Mutating a minibinder against a nuclear transport factor 2 family protein

The target, from Planctomycetota: MTTVEIEEFAEILIQHARDPAVCASDMLFKSRGPTGKRWRASALGGSPEAFAKAIVPDIVDRVMFYLLHAIDDGLLKLSFTASNGKTVDLATETDGLAGWYMGSEGWRASYAKERFVDDFADLK

The starting 85-residue binder: MSEEEEERRWRELARLAKEKGFPPSYALFLVEEAFLVGEPFFDSEEELELFEEAAEAIRSSSSDRELERAIRRIERKWERRARRR

Co-folded model of the target and the binder:
């Protein structure tokens, strides 16, 4: 049993993070952008398992991006209480959570122990 | 638009983002997401228009949040145009 407030949170999570990530991921195989080109090259060059493994980080990162974007836009009004006891409003404490996540020197670069792909790192 | 020209335009956006102090990985991710909404229906003029709009968004923005909002506006515009087809 959940409250109407939790159900509103759940609806936003599904409609504004989960479903946009699925939709974008479905479209990426045919995308003219660098990610789509890499996906198609991977599909031609390997086994189905190798292809699936190559695209997992991109799909996960899109879920993360759309979630952080919803916070950045104020659609999810969330705060975080750190281990030092200090509480911050996630939408207002940075110039953009999604940017810090996706950036080349951002949180994936700083903290990830599993693979991720930066399709724009090689652009000169 | 040819593949070679597309690559050149992506590189130009990356160079512009670097000059403005935006992480190219974030800025160009946003632009790629904007392409997804219209890509099945884009002709070469529309593709060029989106690249030019993305470049202007990068030039005119002074923060990551401002850039994100600018590119999201471009995405919504193209989503509406794509639906009319």
């Amino acid at each position: 049993m959940t409250t109407v407030e939790i159900e509103e949170f759940a609806e936003i999570l599904i409609q504004h993070a989960r479903d946009p990530a699925v939709c974008a991921s479905d479209m990426l195989f045919k995308s003219r952008g660098p990610t789509g080109k890499r996906w198609r090259a991977s599909a031609l060059g390997g086994s189905p398992e190798a292809f699936a493994k190559a695209i997992v980080p991109d799909i996960v990162d899109r879920v993360m991006f759309y979630l952080l974007h919803a916070i950045d836009d104020g659609l999810l009004k969330l705060s975080f209480t750190a281990s030092n006891g200090k509480t911050v409003d996630l939408a207002t404490e940075t110039d953009g959570l999604a940017g810090w996540y996706m950036g080349s020197e951002g949180w994936r670069a700083s903290y990830a122990k599993e693979r991720f792909v930066d399709d724009f790192a090689d652009l000169k | 638009m040819s593949e070679e020209e597309e690559e050149r335009r992506w590189r130009e956006l990356a160079r512009l983002a670097k000059e403005k102090g935006f992480p190219p990985s974030y800025a160009l991710f946003l632009v790629e997401e904007a392409f997804l909404v219209g890509e099945p229906f884009f002709d070469s003029e529309e593709e060029l228009e989106l690249f030019e709009e993305a470049a202007e968004a990068i030039r005119s923005s002074s923060s990551d949040r401002e850039l994100e909002r600018a590119i999201r506006r471009i995405e919504r515009k193209w989503e509406r145009r794509a639906r009319r087809r």

The target's site combines nonpolar side chains (Phe65, Met102, Phe120, Leu123), a basic stretch around Arg32 and Lys37, and an acidic patch near His69. Binder helix 2 lies across the middle, flanked by helices 1 and 4. All structures and binding changes here are predicted, not measured. Each design mutates the incumbent, the best binder so far, and is compared with it.

Design 1. In p.Ala14Val/p.Glu32Arg/p.Glu39Lys, the original alanine touches target Leu123, while the glutamates pair with target Arg62 and Arg32, respectively. The variant shows greatly reduced predicted binding, with no reliable docking. Both charge reversals face arginines, so repulsion is plausible, though no mutation is isolated.

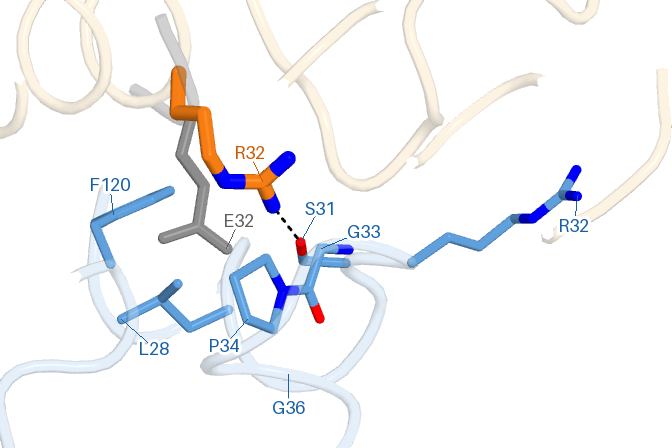
Position 32 in p.Glu32Arg near target Ser31, Arg32 and Phe120, with the old side chain gray, the new orange and target residues blue. These views use one predicted model apiece and draw its polar contacts as dashes; the text goes by what most predictions agree on, which may be fewer bonds.

Design 2. Introducing p.Trp10Tyr, where tryptophan rests on target Gly33, Pro34 and Phe120, keeps predicted affinity about level. Tyrosine still covers the latter two, so a smaller ring apparently suffices. The incumbent stays.

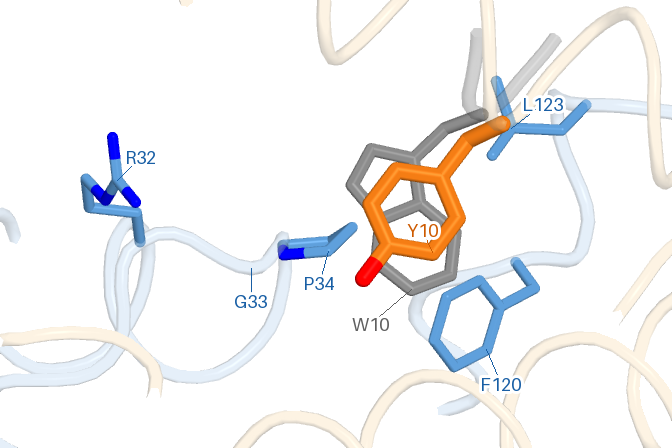
p.Trp10Tyr beside target Gly33, Pro34 and Phe120.

Design 3. p.Tyr26Phe removes the hydroxyl from a ring lying against target Ala98, Gly99 and Met102. Predicted binding afterwards is greatly improved, and this becomes the incumbent. Phenylalanine keeps the same partners, while helix 1 contacts shift. The hydroxyl had no hydrogen bond to the target, so removing it probably avoids the cost of burying an unpaired polar group.

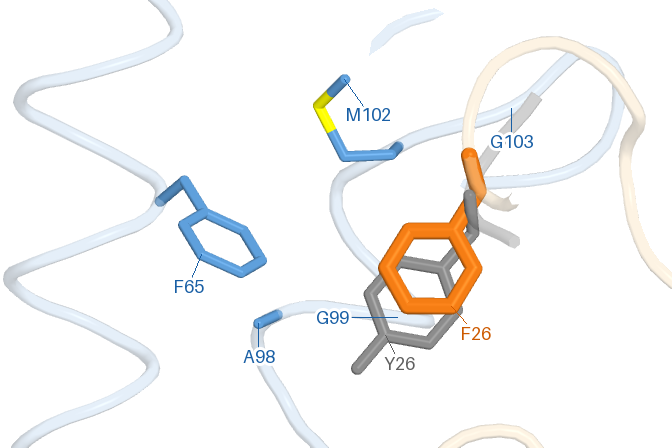
p.Tyr26Phe beside target Ala98, Gly99 and Met102.

Design 4. p.Trp10Glu replaces a ring that now touches target Gly33 and Pro34 and hydrogen-bonds to the target's Arg32 backbone. The variant shows much weaker predicted binding and is dropped. Glutamate only grazes Pro34, and binder Ala14 and Lys18 lose contacts too. A small charged group seems a poor cover for this surface.

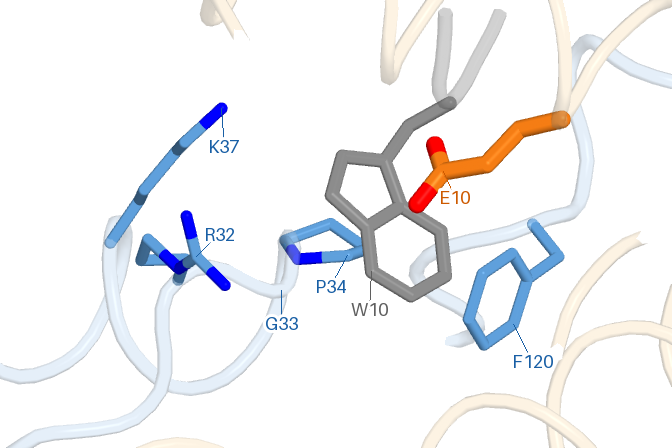
p.Trp10Glu beside target Arg32, Gly33 and Pro34.

Design 5. p.Arg11Gln/p.Phe26Val/p.Glu47Gln alters the ring on target Ala98, Gly99 and Met102, plus two glancing contacts: the arginine's with target Phe120 and Leu123, the glutamate's with target Arg32. Introducing these mutations sharply lowers predicted affinity. Binder Gln11 settles on Leu123 and Gln47 remains marginal, but valine reaches only Gly99. Lost ring packing is the likeliest cause, though untested alone.

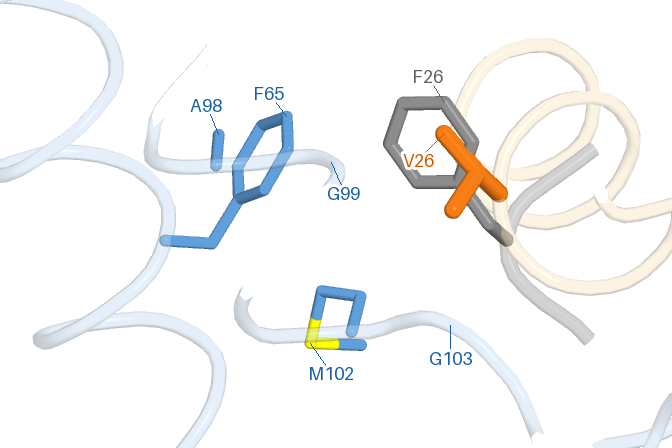
p.Phe26Val beside target Ala98, Gly99 and Met102.

Design 6. In p.Glu6Asn/p.Lys18Glu/p.Glu32Gln, binder Glu6 starts paired with target Arg32, Lys18 against target Leu123 and Lys124, and Glu32 hydrogen-bonded to target Ser31, Thr35 and Gly36. Predicted binding afterwards is improved, and all three are carried forward. Asn6 hydrogen-bonds to target Lys37, Glu18 forms a salt bridge with Lys124, and Gln32 holds Thr35 while touching target Phe120. Replacing a lysine-lysine approach with opposite charges may help, as may neutralizing position 32, but the credit cannot be divided.

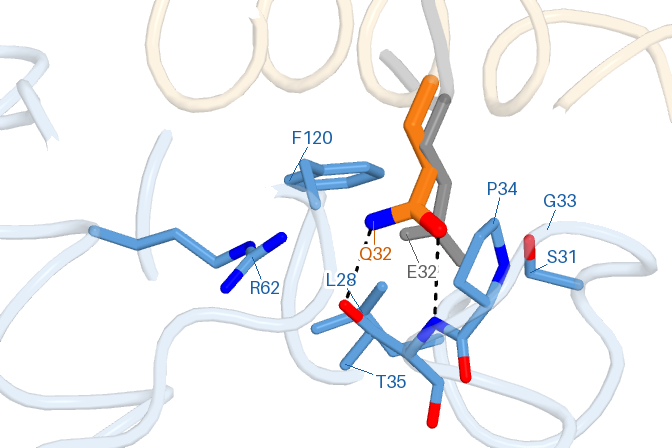
p.Glu32Gln beside target Ser31, Thr35 and Phe120.

Design 7. The p.Arg11Trp variant, replacing an arginine that leans on target Leu123, shows reduced predicted binding. Tryptophan touches both Leu123 and target Lys124, so lost contact is not the explanation. This edge may prefer a flexible polar side chain.

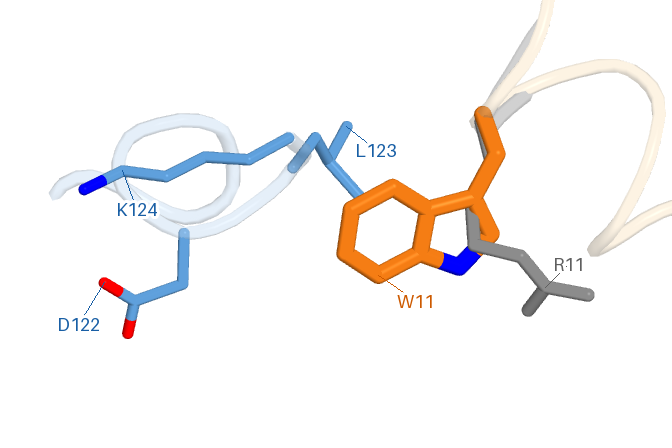
p.Arg11Trp beside target Leu123 and Lys124.

Design 8. Introducing p.Pro40Arg, at a loop position with no consistent target contact, leaves predicted affinity about the same. Arginine merely brushes target Met27, probably too peripheral a contact to matter. The incumbent stands.

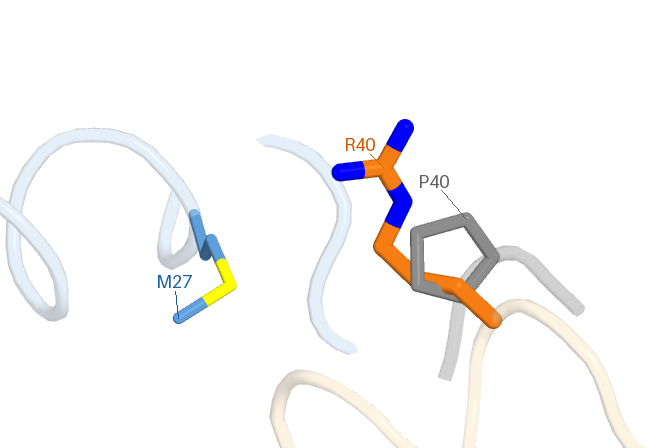
p.Pro40Arg near target Met27.

Design 9. p.Ser25Ala removes a hydroxyl from a residue that hydrogen-bonds to target Asp118 and touches target Gly103. Predicted binding afterwards is essentially unchanged, and serine stays. Alanine makes only faint contacts, so that bond seems dispensable, perhaps because water can replace it.

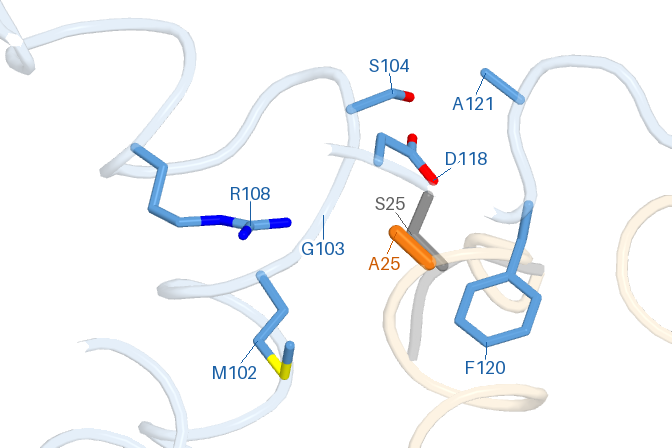
p.Ser25Ala near target Gly103, Asp118 and Phe120.

Design 10. p.Phe29Leu/p.Gln32Lys/p.Leu36His changes three helix 2 residues: the phenylalanine on target Arg62, Phe65, Met102 and Phe120, the glutamine bonded to target Thr35, and the leucine on target Ala24, Met27 and Leu28. The variant shows far weaker predicted binding and no convincing placement. A smaller central side chain, a positive charge near Arg62 and a polar ring on a greasy patch could each contribute.

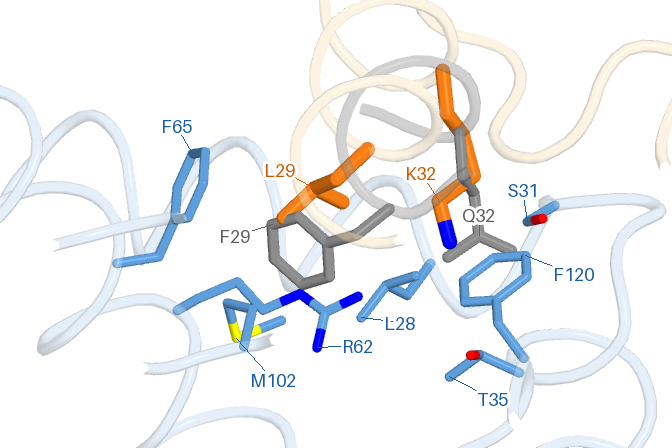
p.Phe29Leu and p.Gln32Lys near target Thr35, Arg62, Phe65 and Phe120.

Design 11. In p.Leu28Phe/p.Arg65Phe/p.Glu68Lys, the original leucine touches target Phe120, the arginine bonds to target Asp72, Ala91 and Thr94, and the glutamate bonds to target His69. Introducing the trio greatly lowers predicted affinity, leaving no trustworthy complex to inspect. Phenylalanine cannot reproduce arginine's polar network, but the other mutations may share the blame.

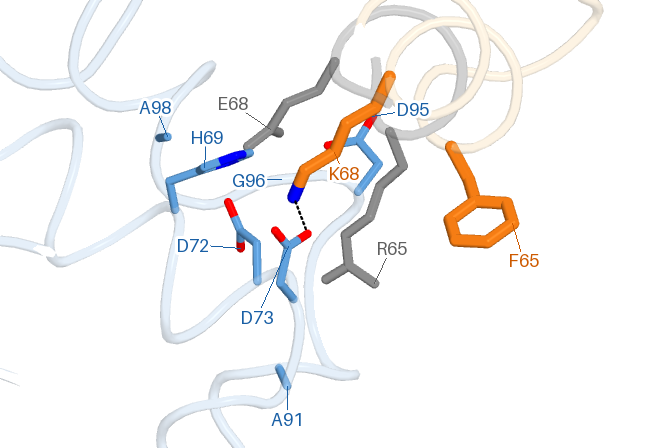
p.Arg65Phe and p.Glu68Lys near target His69, Asp72 and Ala91.

Design 12. p.Phe29Leu now comes alone, replacing the ring among target Arg62, Phe65, Met102 and Phe120. Predicted binding afterwards is reduced. Leucine keeps the hydrophobic partners but loses Arg62, suggesting that the ring's breadth matters. The loss is milder than in design 10, so the other mutations there probably added damage.

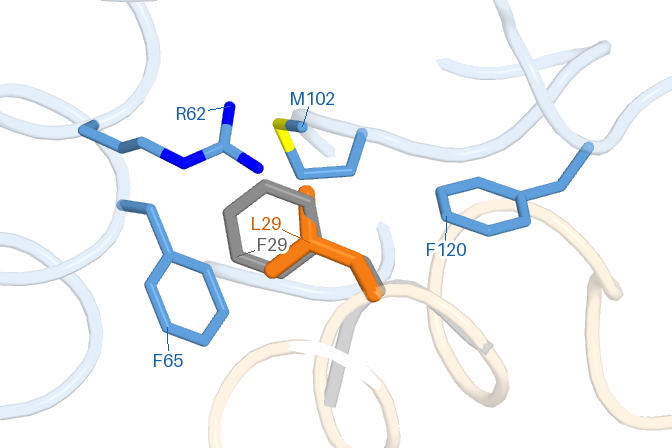
p.Phe29Leu among target Arg62, Phe65, Met102 and Phe120.

Design 13. p.Glu3Tyr replaces a carboxylate bridging target Arg32 and Lys37. The variant shows greatly reduced predicted binding. Tyrosine lies against Arg32 but forms neither salt bridge, and neighboring binder Ser2 and Asn6 lose hydrogen bonds. The negative charge probably helps seat the start of helix 1.

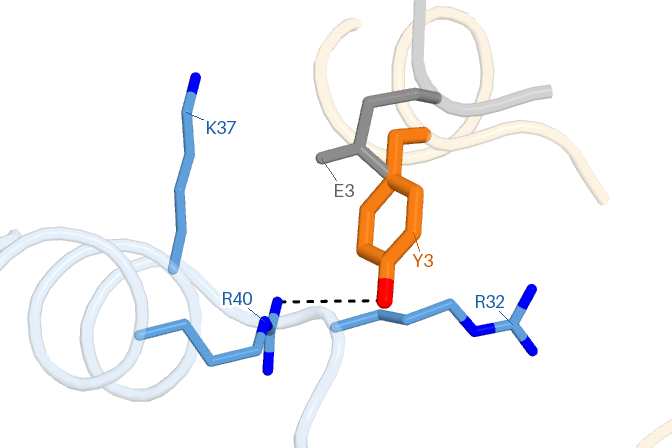
p.Glu3Tyr near target Arg32 and Lys37.

Design 14. Introducing p.Arg72Asp, where arginine touches and hydrogen-bonds to target His69, raises predicted affinity and gives a new incumbent. Aspartate also bonds to His69, yet sits near the like-charged target Asp73. Elsewhere, binder Arg11 gains a hydrogen bond to the target's Lys124 backbone while binder Glu18 loses its salt bridge. These contacts do not readily explain the gain.

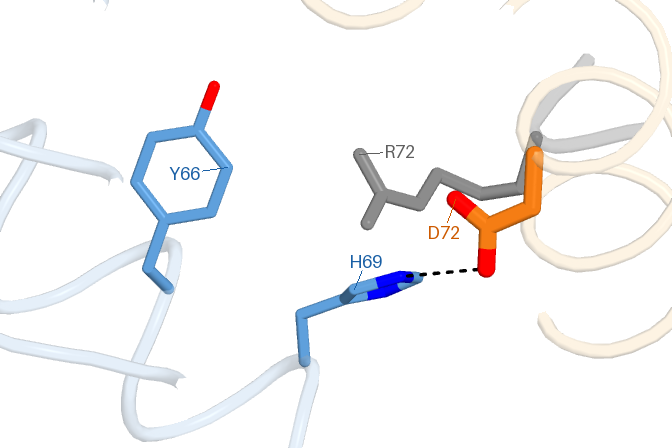
p.Arg72Asp near target Tyr66 and His69.

Design 15. p.Pro40His revisits the loop proline, now just within reach of target Lys30. Predicted binding afterwards is about unchanged, and proline stays. Histidine makes the same fleeting contact, again suggesting a position outside the working interface.

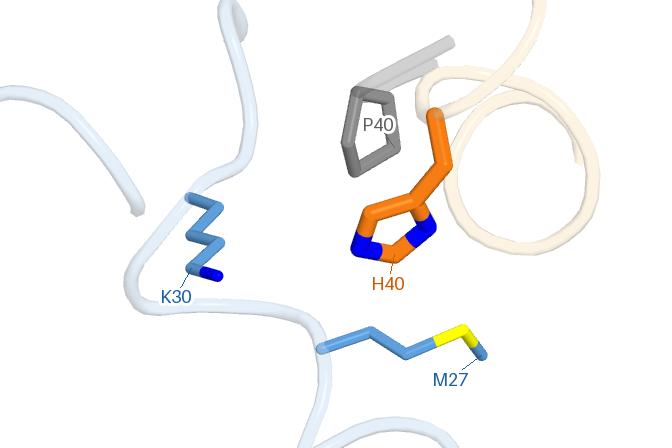
p.Pro40His near target Met27 and Lys30.

Design 16. In p.Met1Asp/p.Ser25Leu/p.Leu28Ile, the methionine's backbone bonds to target Arg32, the serine bonds to target Asp118, and the leucine touches target Phe120. The variant shows reduced predicted binding. Binder Asp1 and Ile28 preserve their contacts, while Leu25 presses on target Met102 and Asp118. Since alanine tolerated losing the hydrogen bond, leucine's bulk beside a carboxylate is a likelier problem, though it is not isolated.

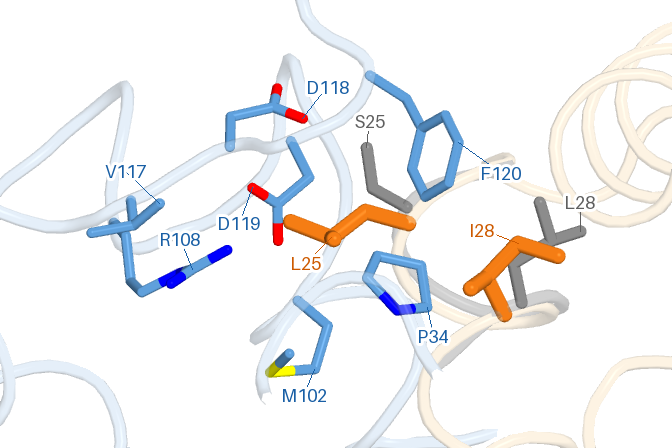
p.Ser25Leu and p.Leu28Ile near target Met102, Asp118 and Phe120.

Design 17. Introducing p.Trp10Phe, at the ring covering target Gly33, Pro34 and Phe120, keeps predicted affinity roughly level, so tryptophan stays. Like tyrosine, phenylalanine retains Pro34 and Phe120, suggesting that aromatic surface matters more than a hydrogen-bond donor.

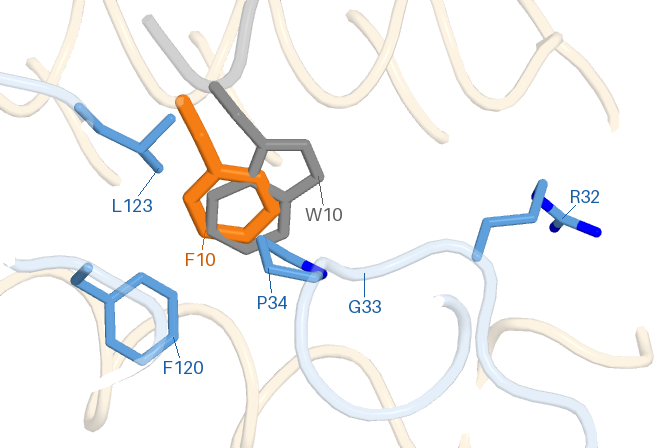
p.Trp10Phe beside target Gly33, Pro34 and Phe120.

Design 18. p.Glu7Gln neutralizes a residue paired with target Lys37. Predicted binding afterwards is about the same, and the mutation is not kept. Glutamine scarcely reaches the lysine, which binder Glu3 and Asn6 also engage in the incumbent, so this salt bridge may be redundant.

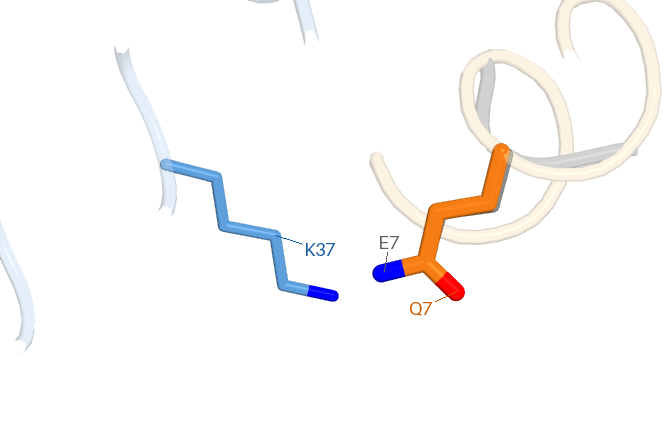
p.Glu7Gln near target Lys37.

The best overall is design 14, carrying p.Glu6Asn/p.Lys18Glu/p.Tyr26Phe/p.Glu32Gln/p.Arg72Asp. It has a confidently modelled interface and is predicted to bind far better than the start.

Its sequence: MSEEENERRWRELARLAEEKGFPPSFALFLVQEAFLVGEPFFDSEEELELFEEAAEAIRSSSSDRELERAIDRIERKWERRARRR

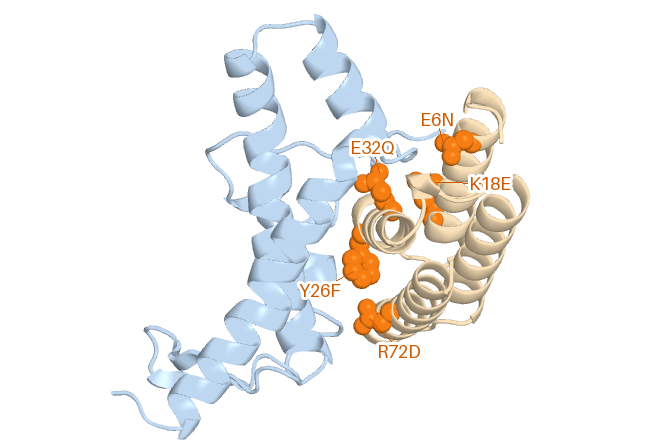
The final complex, with the target pale blue, the binder pale orange and side chains that differ from the start as orange spheres.

For this target, the predictions favor three aromatic anchors on the binder: Phe26 against target Ala98 and Gly99, Phe29 between target Arg62 and Phe65, and tryptophan, tyrosine or phenylalanine at position 10 over target Pro34. They also favor an acidic position 3 facing target Arg32 and Lys37, aspartate over arginine at 72, and Asn6, Glu18 and Gln32 as a set. Binder Leu36 on its hydrophobic patch and the polar contacts of binder Glu39, Arg65 and Glu68 seem worth preserving, although each was changed only in combination. Positions 7 and 40 look permissive, and position 25 accepts either small residue tried.

The predictions argue against a hydroxyl on ring 26, leucine at 29, an acid at 10, tyrosine at 3 and tryptophan at 11. On the weaker evidence of combined mutations, they also discourage shrinking position 26, enlarging 25, and placing positive charge at 32 or 39, opposite the target's arginines.